The binder covers a largely helical surface of a plasmid stabilization protein from Betaproteobacteria, along with a short connecting loop. Hydrophobic side chains mingle here with polar and charged ones.

Target sequence: MSQQLCRVEYALDAREDLIRLSMFHQDNLELANHILFVISDGIDLLKKHPLVGRQLPNGLRELVISHGSTGYLARYQYDELANLVLVLAIKHQREVDYH

The binder is an antibody Fv, with VH and VL each numbered sequentially. Starting design: VH: QVQLQQSGADLVRPGASVKLSCTASGFTSKSYLIHWVKQRPEQGLEWIGRINLKSGKTKYAPKFQDKATLTADTSSNTAYLQLSSLTSEDTAVYYCGRMDAGGSWGQGTTLTVSS VL: DIVMTQSQKLMSTSVGDRVSITCKASQIISQYLAWYQQKPGQSPKPLIYLAKFRYTGVPDRFTGSGSGTDFTLTINNVQSDDLADYFCLQLSSPPYTFGAGTKLELK

Predicted complex (target, then binder):
């Protein structure tokens, strides 16, 4: 079998989470874009290592993305048959809930 | 979703000033940065600057620092682009827009500077 | 100023083809690049931000890739509605700068 990278896709709610997280820096476009880049770069790890996130109930997984003294959490699922990671939610680690 | 509505086309004489408007509307204003862009067929798209609608803080491209003045009216969510000492080189379509992950552009305002 | 170069000024294609439009930055901009589509008489429409994320409503046949200085917008299964000008924008540092554009037309 050829080894192929997983496809990584973002669900609508996860895309909205990226927008929400970028808006914490309303008057600093460069910082907002950097935060999104950090998150995107961390999630790209799942292309090679879709099972690296800690296991959660209902077949979900959670990835920790560190950034200095803080970080982000990404909740995702991996569909082995499709070789597809679907990112479902993203939050700052200090937020209470994904919602 | 934020929508941007720009003022209508304008025809002005050289040497005059003009003030173009861009009004943001939508249920959530989570980004306050409004960017302005000039488009001419042979020179393409040029970034003029940006303004924070809430604070009024601005940043300009050096090329436009002596030509453009960005202001805002927070009560009406309106950004303004004032162009001074108009010449034929200022004839263009001017867009306002958001350049973040939720970004959108206004419909554009055509400015014609003619003697 | 960061110069954004789109070396392909005009590309001819057929419906159903796969096309790739390139954009090169004069210095490293990481992934701080957006792609826009513009049709005659219309305002630019956002397609891609941060080199790879599709804006809401953009079909998944549009994909963005690249980092650093070399970036690509790929359109799979080109439709007649995709015939337009395409340009990139760097958002790494002010002044933000645009590529000159690539026109996609029907062969």
């Amino acid at each position: 079998m050829s080894q192929q990278l997983c496809r990584v896709e973002y669900a609508l709610d996860a895309r909205e989470d990226l927008i929400r997280l970028s808006m914490f820096h309303q008057d600093n476009l460069e910082l907002a874009n950097h935060i999104l880049f950090v998150i995107s770069d961390g999630i790209d790890l799942l292309k090679k290592h879709p099972l690296v996130g800690r296991q959660l109930p209902n077949g979900l997984r959670e990835l920790v993305i560190s950034h200095g003294s803080t970080g982000y959490l990404a909740r995702y699922q991996y569909d082995e048959l499709a070789n597809l990671v679907l990112v479902l939610a993203i939050k700052h680690q200090r937020e209470v809930d994904y919602h | 979703q934020v929508q941007l509505q720009q003022s209508g086309a304008d025809l002005v004489r050289p040497g005059a000033s003009v003030k173009l408007s861009c009004t943001a509307s939508g249920f959530t204003s989570k980004s306050y940065l409004i960017h302005w862009v000039k488009q001419r067929p042979e020179q393409g798209l040029e970034w003029i600057g940006r303004i924070n609608l809430k604070s009024g803080k601005t940043k300009y491209a050096p090329k436009f620092q002596d030509k453009a003045t960005l202001t805002a009216d927070t009560s009406s969510n309106t950004a303004y682009l004032q162009l001074s000492s108009l010449t034929s080189e200022d004839t263009a379509v001017y867009y306002c827009g958001r350049m973040d992950a939720g970004g959108s552009w206004g419909q554009g305002t055509t400015l014609t500077v003619s003697s | 100023d960061i110069v954004m170069t789109q070396s392909q000024k005009l590309m001819s294609t057929s419906v159903g083809d796969r096309v790739s439009i390139t954009c090169k930055a004069s210095q490293i901009i990481s992934q701080y690049l957006a792609w826009y589509q513009q049709k005659p008489g219309q305002s630019p429409k956002p397609l891609i931000y941060l080199a790879k994320f599709r804006y809401t409503g953009v079909p998944d046949r549009f994909t963005g890739s690249g980092s650093g200085t070399d970036f690509t917008l790929t359109i799979n299964n080109v439709q007649s509605d995709d015939l337009a000008d395409y340009f990139c924008l760097q958002l790494s540092s002010p002044p933000y700068t645009f590529g000159a554009g690539t026109k996609l037309e029907l062969k």

Every structure and binding outcome here is a computational prediction, and none comes from an experiment. Each mutant is built on the best design so far and compared with it, and only improvements are carried forward.

VL Gln31, in CDR-L1, rests against target Phe37. Can you tell me whether VL Gln31Tyr is predicted to bind less or more avidly than the starting design?

Prediction: Less avidly. The mutant has no reliable pose, so its contacts are unknown. An aromatic ring can pair well with phenylalanine, but tyrosine may be too bulky or rigid here.

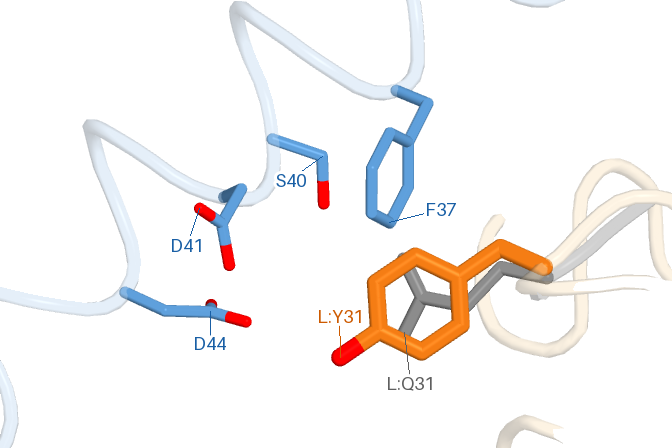
VL Gln31Tyr, overlaid on the earlier pose, with the old side chain gray, the new one orange, and target Phe37, Ser40, Asp41 and Asp44 blue. Throughout, dashed lines are the polar contacts of just the one model drawn; the text goes by what most predictions agree on, which may be fewer bonds.

VH Arg50, in CDR-H2, forms a salt bridge with target Glu30. If the binder carries VH Arg50Phe, does its predicted binding get stronger?

Prediction: No, it weakens instead. The mutant cannot be placed with confidence. Phenylalanine has no charge to offer the glutamate, so losing the salt bridge is the likely cost.

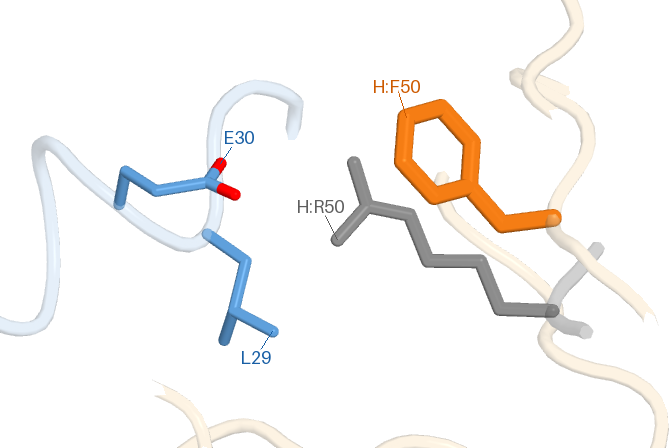
VH Arg50Phe beside target Leu29 and Glu30.

VL Phe53, in CDR-L2, lies against target Tyr10, Leu18 and Ser40, while VL Pro94, in CDR-L3, meets target Glu30. Suppose we introduce VL Phe53Ser and Pro94Lys. What happens to binding?

Prediction: Binding decreases, and no dependable pose emerges. A small, polar serine probably cannot cover the hydrophobic patch as the ring does, though either substitution could be responsible.

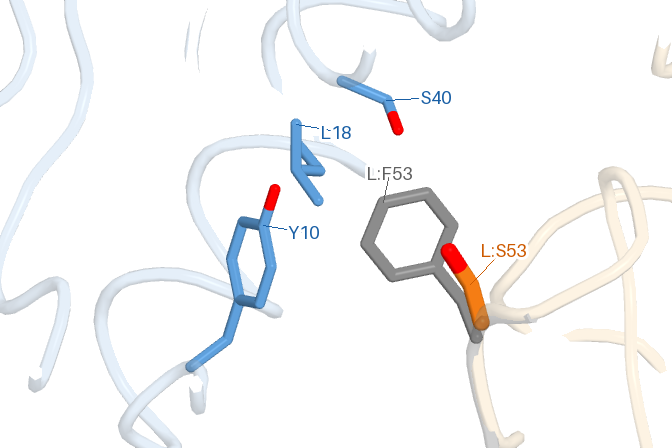
VL Phe53Ser, overlaid on the earlier pose, with target Tyr10, Leu18 and Ser40.

VH Leu33, in CDR-H1, touches target Asp27 and Leu29, where the loop meets a helix. Do you expect VH Leu33Thr to bind less or more avidly?

Prediction: Less avidly. Its placement is uncertain, but threonine is shorter and more polar, and may fill this spot less well.

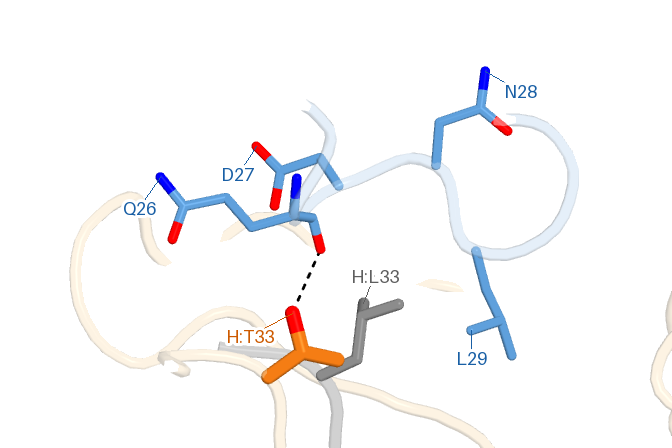
VH Leu33Thr with target Gln26, Asp27, Asn28 and Leu29.

VH Gly102, in CDR-H3, only grazes target Ile19. With VH Gly102Ala, does modelled binding get stronger?

Prediction: Yes, it gets stronger, and the substitution is carried forward. The alanine lightly touches both Ile19 and Met23 of the target. Its methyl group plausibly suits these hydrophobic neighbours, and replacing a flexible glycine may also steady the loop.

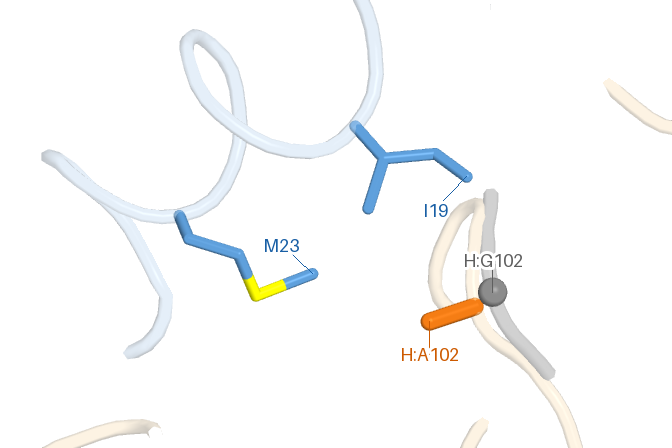
VH Gly102Ala near target Ile19 and Met23.

VH Asn52, in CDR-H2, brushes target Asp27, and VL Leu50, in CDR-L2, now sits against target Leu36 and Phe37. What happens to binding when we introduce VH Asn52Lys and VL Leu50Met?

Prediction: Binding decreases sharply, with no trustworthy pose. Flexible methionine may fit the helix less snugly than branched leucine, but its effect cannot be separated from that of the new lysine.

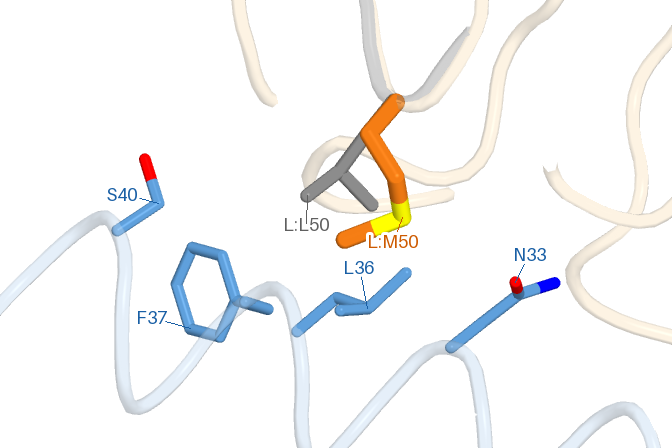
VL Leu50Met, overlaid on the earlier pose, with target Asn33, Leu36, Phe37 and Ser40.

VL Tyr96, in CDR-L3, leans on target Leu29 and hydrogen-bonds to target Glu30. Is VL Tyr96Ile predicted to bind less or more avidly than the best design so far?

Prediction: Far less avidly. The new contacts cannot be read reliably. Isoleucine is hydrophobic but has neither the ring's reach nor its hydroxyl, which suggests that this site needs more than a greasy side chain.

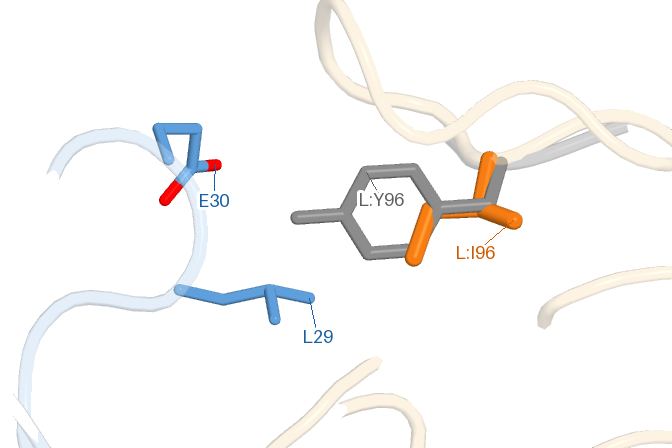
VL Tyr96Ile beside target Leu29 and Glu30.

VL Tyr49, a framework residue, contacts target Leu36. If the binder carries VL Tyr49Phe, does computed binding strengthen?

Prediction: No, it stays about the same, and the tyrosine remains. Phenylalanine keeps the contact with target Leu36 and adds target Ile19. The hydroxyl therefore seems dispensable, and the added contact brings no evident gain.

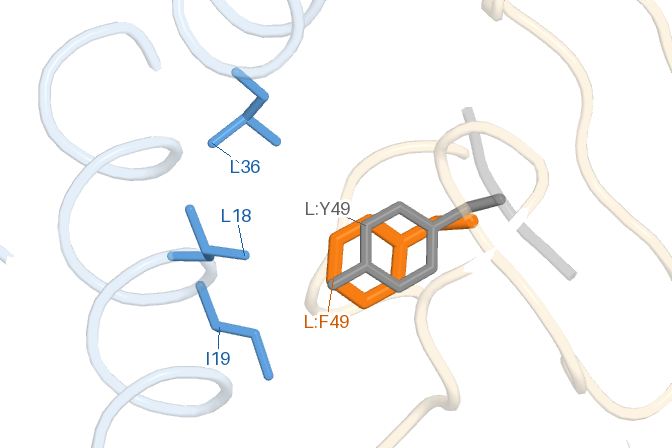
VL Tyr49Phe with target Leu18, Ile19 and Leu36.

In the best design so far, VH Lys30 in CDR-H1 just reaches target Gln26, and VH Met99 in CDR-H3 skims target Leu29. Suppose we make VH Lys30Arg and Met99Leu. How does binding respond?

Prediction: Binding increases, and both substitutions are kept. VH Arg30 settles against target Gln26, while VH Leu99 still only skims target Leu29, and VH Leu33 loses its contact with that leucine. Arginine's broad, polar end may suit the glutamine, but VH Leu99 could also help by shaping its loop, so neither earns the credit alone.

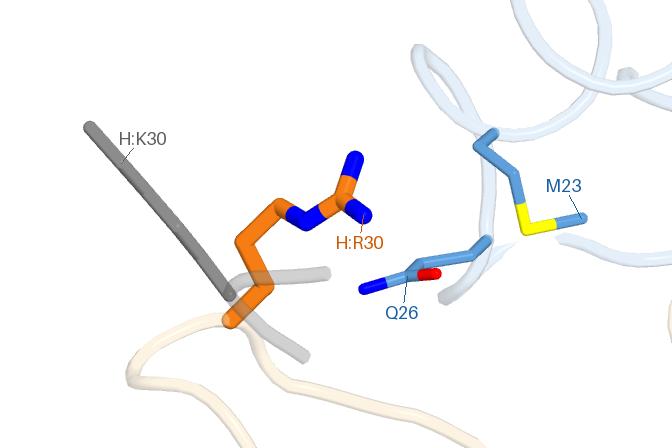
VH Lys30Arg near target Met23 and Gln26.

VH Asp100, in CDR-H3, lies against target Met23. VL Tyr32, in CDR-L1, spans target Asn33, His34 and Phe37 and hydrogen-bonds to the histidine. Do you expect a mutant with VH Asp100Glu and VL Tyr32Met to bind less or more avidly?

Prediction: Much less avidly, and its pose is unresolved. Methionine cannot reproduce tyrosine's flat face or hydroxyl, which is a plausible cause, although the longer acidic side chain may contribute.

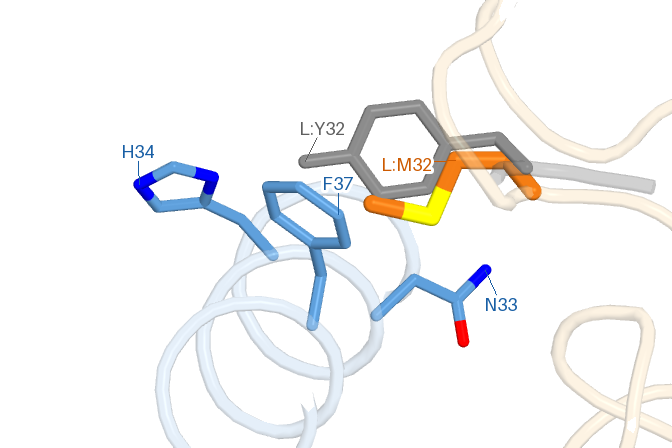
VL Tyr32Met with target Asn33, His34 and Phe37.

The other chain's tyrosine of the same number, VH Tyr32 in CDR-H1, rests on target Gln26. Does VH Tyr32Ile make predicted binding stronger?

Prediction: Yes, it does, and the isoleucine joins the best design so far. It makes only glancing contact with target Gln26, while neighbouring VH Leu33 regains target Leu29. Removing the ring may let CDR-H1 seat itself better, so the benefit could be indirect.

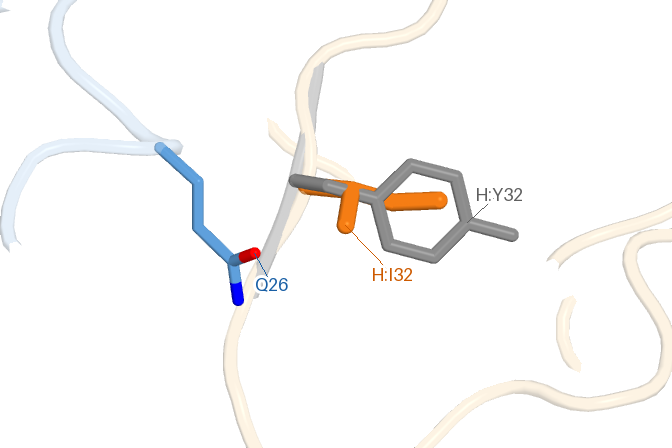
VH Tyr32Ile beside target Gln26.

VH Ser31, in CDR-H1, now has a backbone hydrogen bond with target Gln26. VL Arg54, in CDR-L2, sits near another positive charge, target Arg15. What happens to binding with VH Ser31Leu and VL Arg54Trp?

Prediction: Binding decreases. The tryptophan lies against target Arg15, VH Arg30 gains target Met23, and VH Ile32 gains target Asp27. However, VH Leu31 merely grazes target Gln26, without the hydrogen bond, and VH Leu33 lets go of target Leu29. These losses may outweigh the new contacts and the relief of charge repulsion, though neither substitution is tested alone.

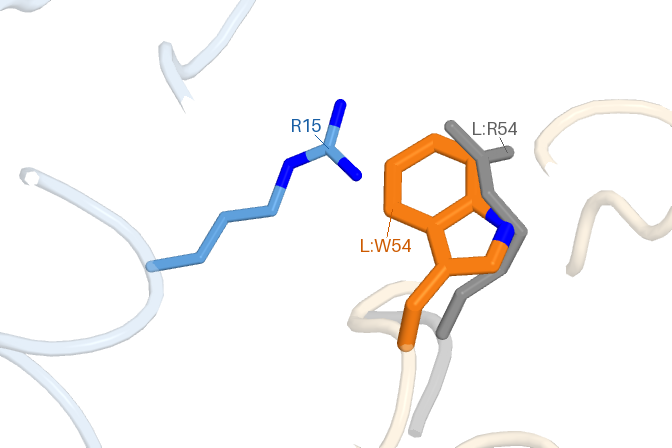
VL Arg54Trp beside target Arg15.

VH His35, in CDR-H1, has slight contact with target Leu29. VL Lys52, in CDR-L2, hydrogen-bonds to target Ser40 and forms a salt bridge with target Asp44. Is a mutant with VH His35Phe and VL Lys52Asn predicted to bind less or more avidly?

Prediction: Far less avidly, with no convincing placement on the target. Short, neutral asparagine cannot keep the salt bridge, which may explain the drop. The phenylalanine could also disturb packing within the antibody.

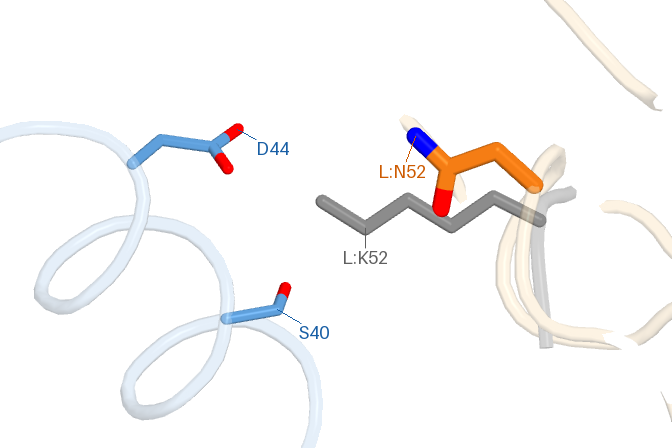
VL Lys52Asn with target Ser40 and Asp44.

Recall that VH Asp100 touches target Met23, and VL Leu50 touches target Leu36 and Phe37. If the binder carries VH Asp100Gly and VL Leu50Arg, does modelled binding get stronger?

Prediction: No, it weakens greatly, and the pose is too uncertain to interpret. Arginine would bring a charge to a hydrophobic patch, while glycine removes a side chain and may loosen CDR-H3. Either or both could do the damage.

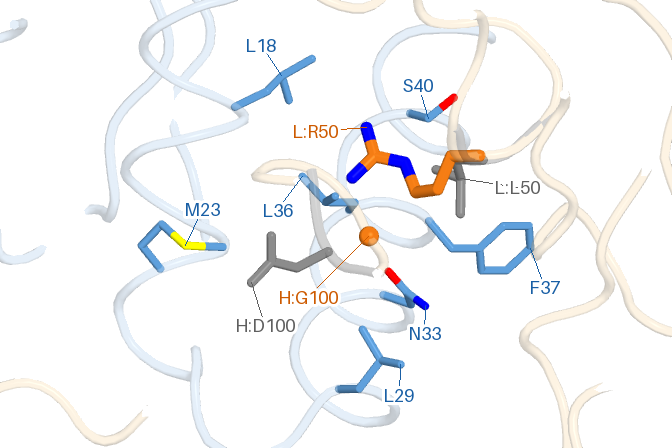
VL Leu50Arg and VH Asp100Gly, overlaid on the earlier pose, with target residues including Met23, Leu36 and Phe37.

Suppose we introduce VL Leu50Trp alone, replacing that same leucine against target Leu36 and Phe37. What happens to binding?

Prediction: Binding decreases steeply, and no reliable complex emerges. Tryptophan is hydrophobic but probably too large. A need for leucine's particular size and shape would also fit the methionine and arginine mutants, although each of those carries a second substitution.

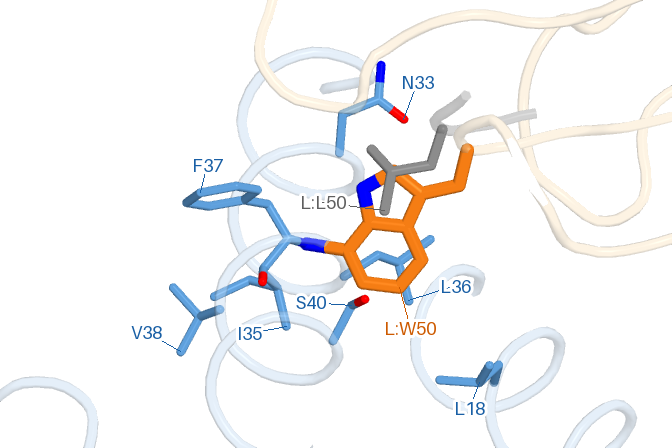
VL Leu50Trp among target residues including Leu18, Asn33, Leu36, Phe37 and Ser40.

The best design overall carries VH Lys30Arg, Tyr32Ile, Met99Leu and Gly102Ala, with VL unchanged. It is predicted to bind far better than the starting design, and its interface is modelled with moderate confidence.

Final design: VH: QVQLQQSGADLVRPGASVKLSCTASGFTSRSILIHWVKQRPEQGLEWIGRINLKSGKTKYAPKFQDKATLTADTSSNTAYLQLSSLTSEDTAVYYCGRLDAAGSWGQGTTLTVSS VL: DIVMTQSQKLMSTSVGDRVSITCKASQIISQYLAWYQQKPGQSPKPLIYLAKFRYTGVPDRFTGSGSGTDFTLTINNVQSDDLADYFCLQLSSPPYTFGAGTKLELK

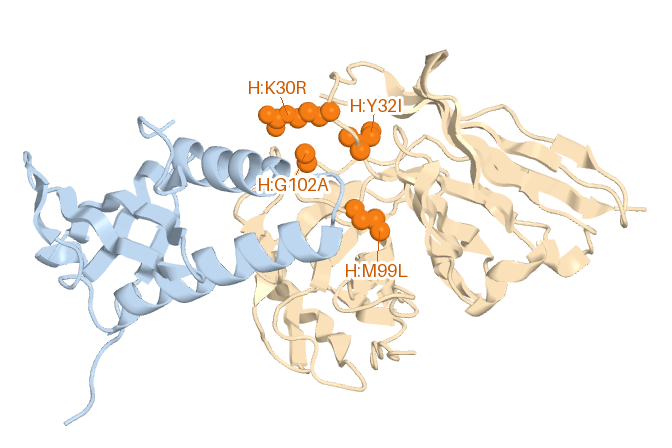
The whole final complex, with the target pale blue, the binder pale orange, and the side chains that differ from the start as orange spheres.

So what does this target want from a binder? On the evidence of single substitutions, the predictions favor a positive arginine at VH 50 and a hydrogen-bonding tyrosine at VL 96, both facing target Glu30. They favor leucine at VL 50 against target Leu36 and Phe37, and at VH 33 beside target Asp27 and Leu29. Paired substitutions suggest, less firmly, keeping the aromatic VL Tyr32 and Phe53, the positive VL Lys52 opposite target Asp44, and VH Ser31 and Asp100.

The predicted gains come at lightly engaged VH positions: alanine at 102, isoleucine at 32, and arginine at 30 together with leucine at 99. The predictions argue against bulky rings at VL 31 and VL 50, and against removing the partners of the target's acidic residues. They favor preserving the salt bridges and close hydrophobic fits while adjusting CDR-H1 and CDR-H3 around them.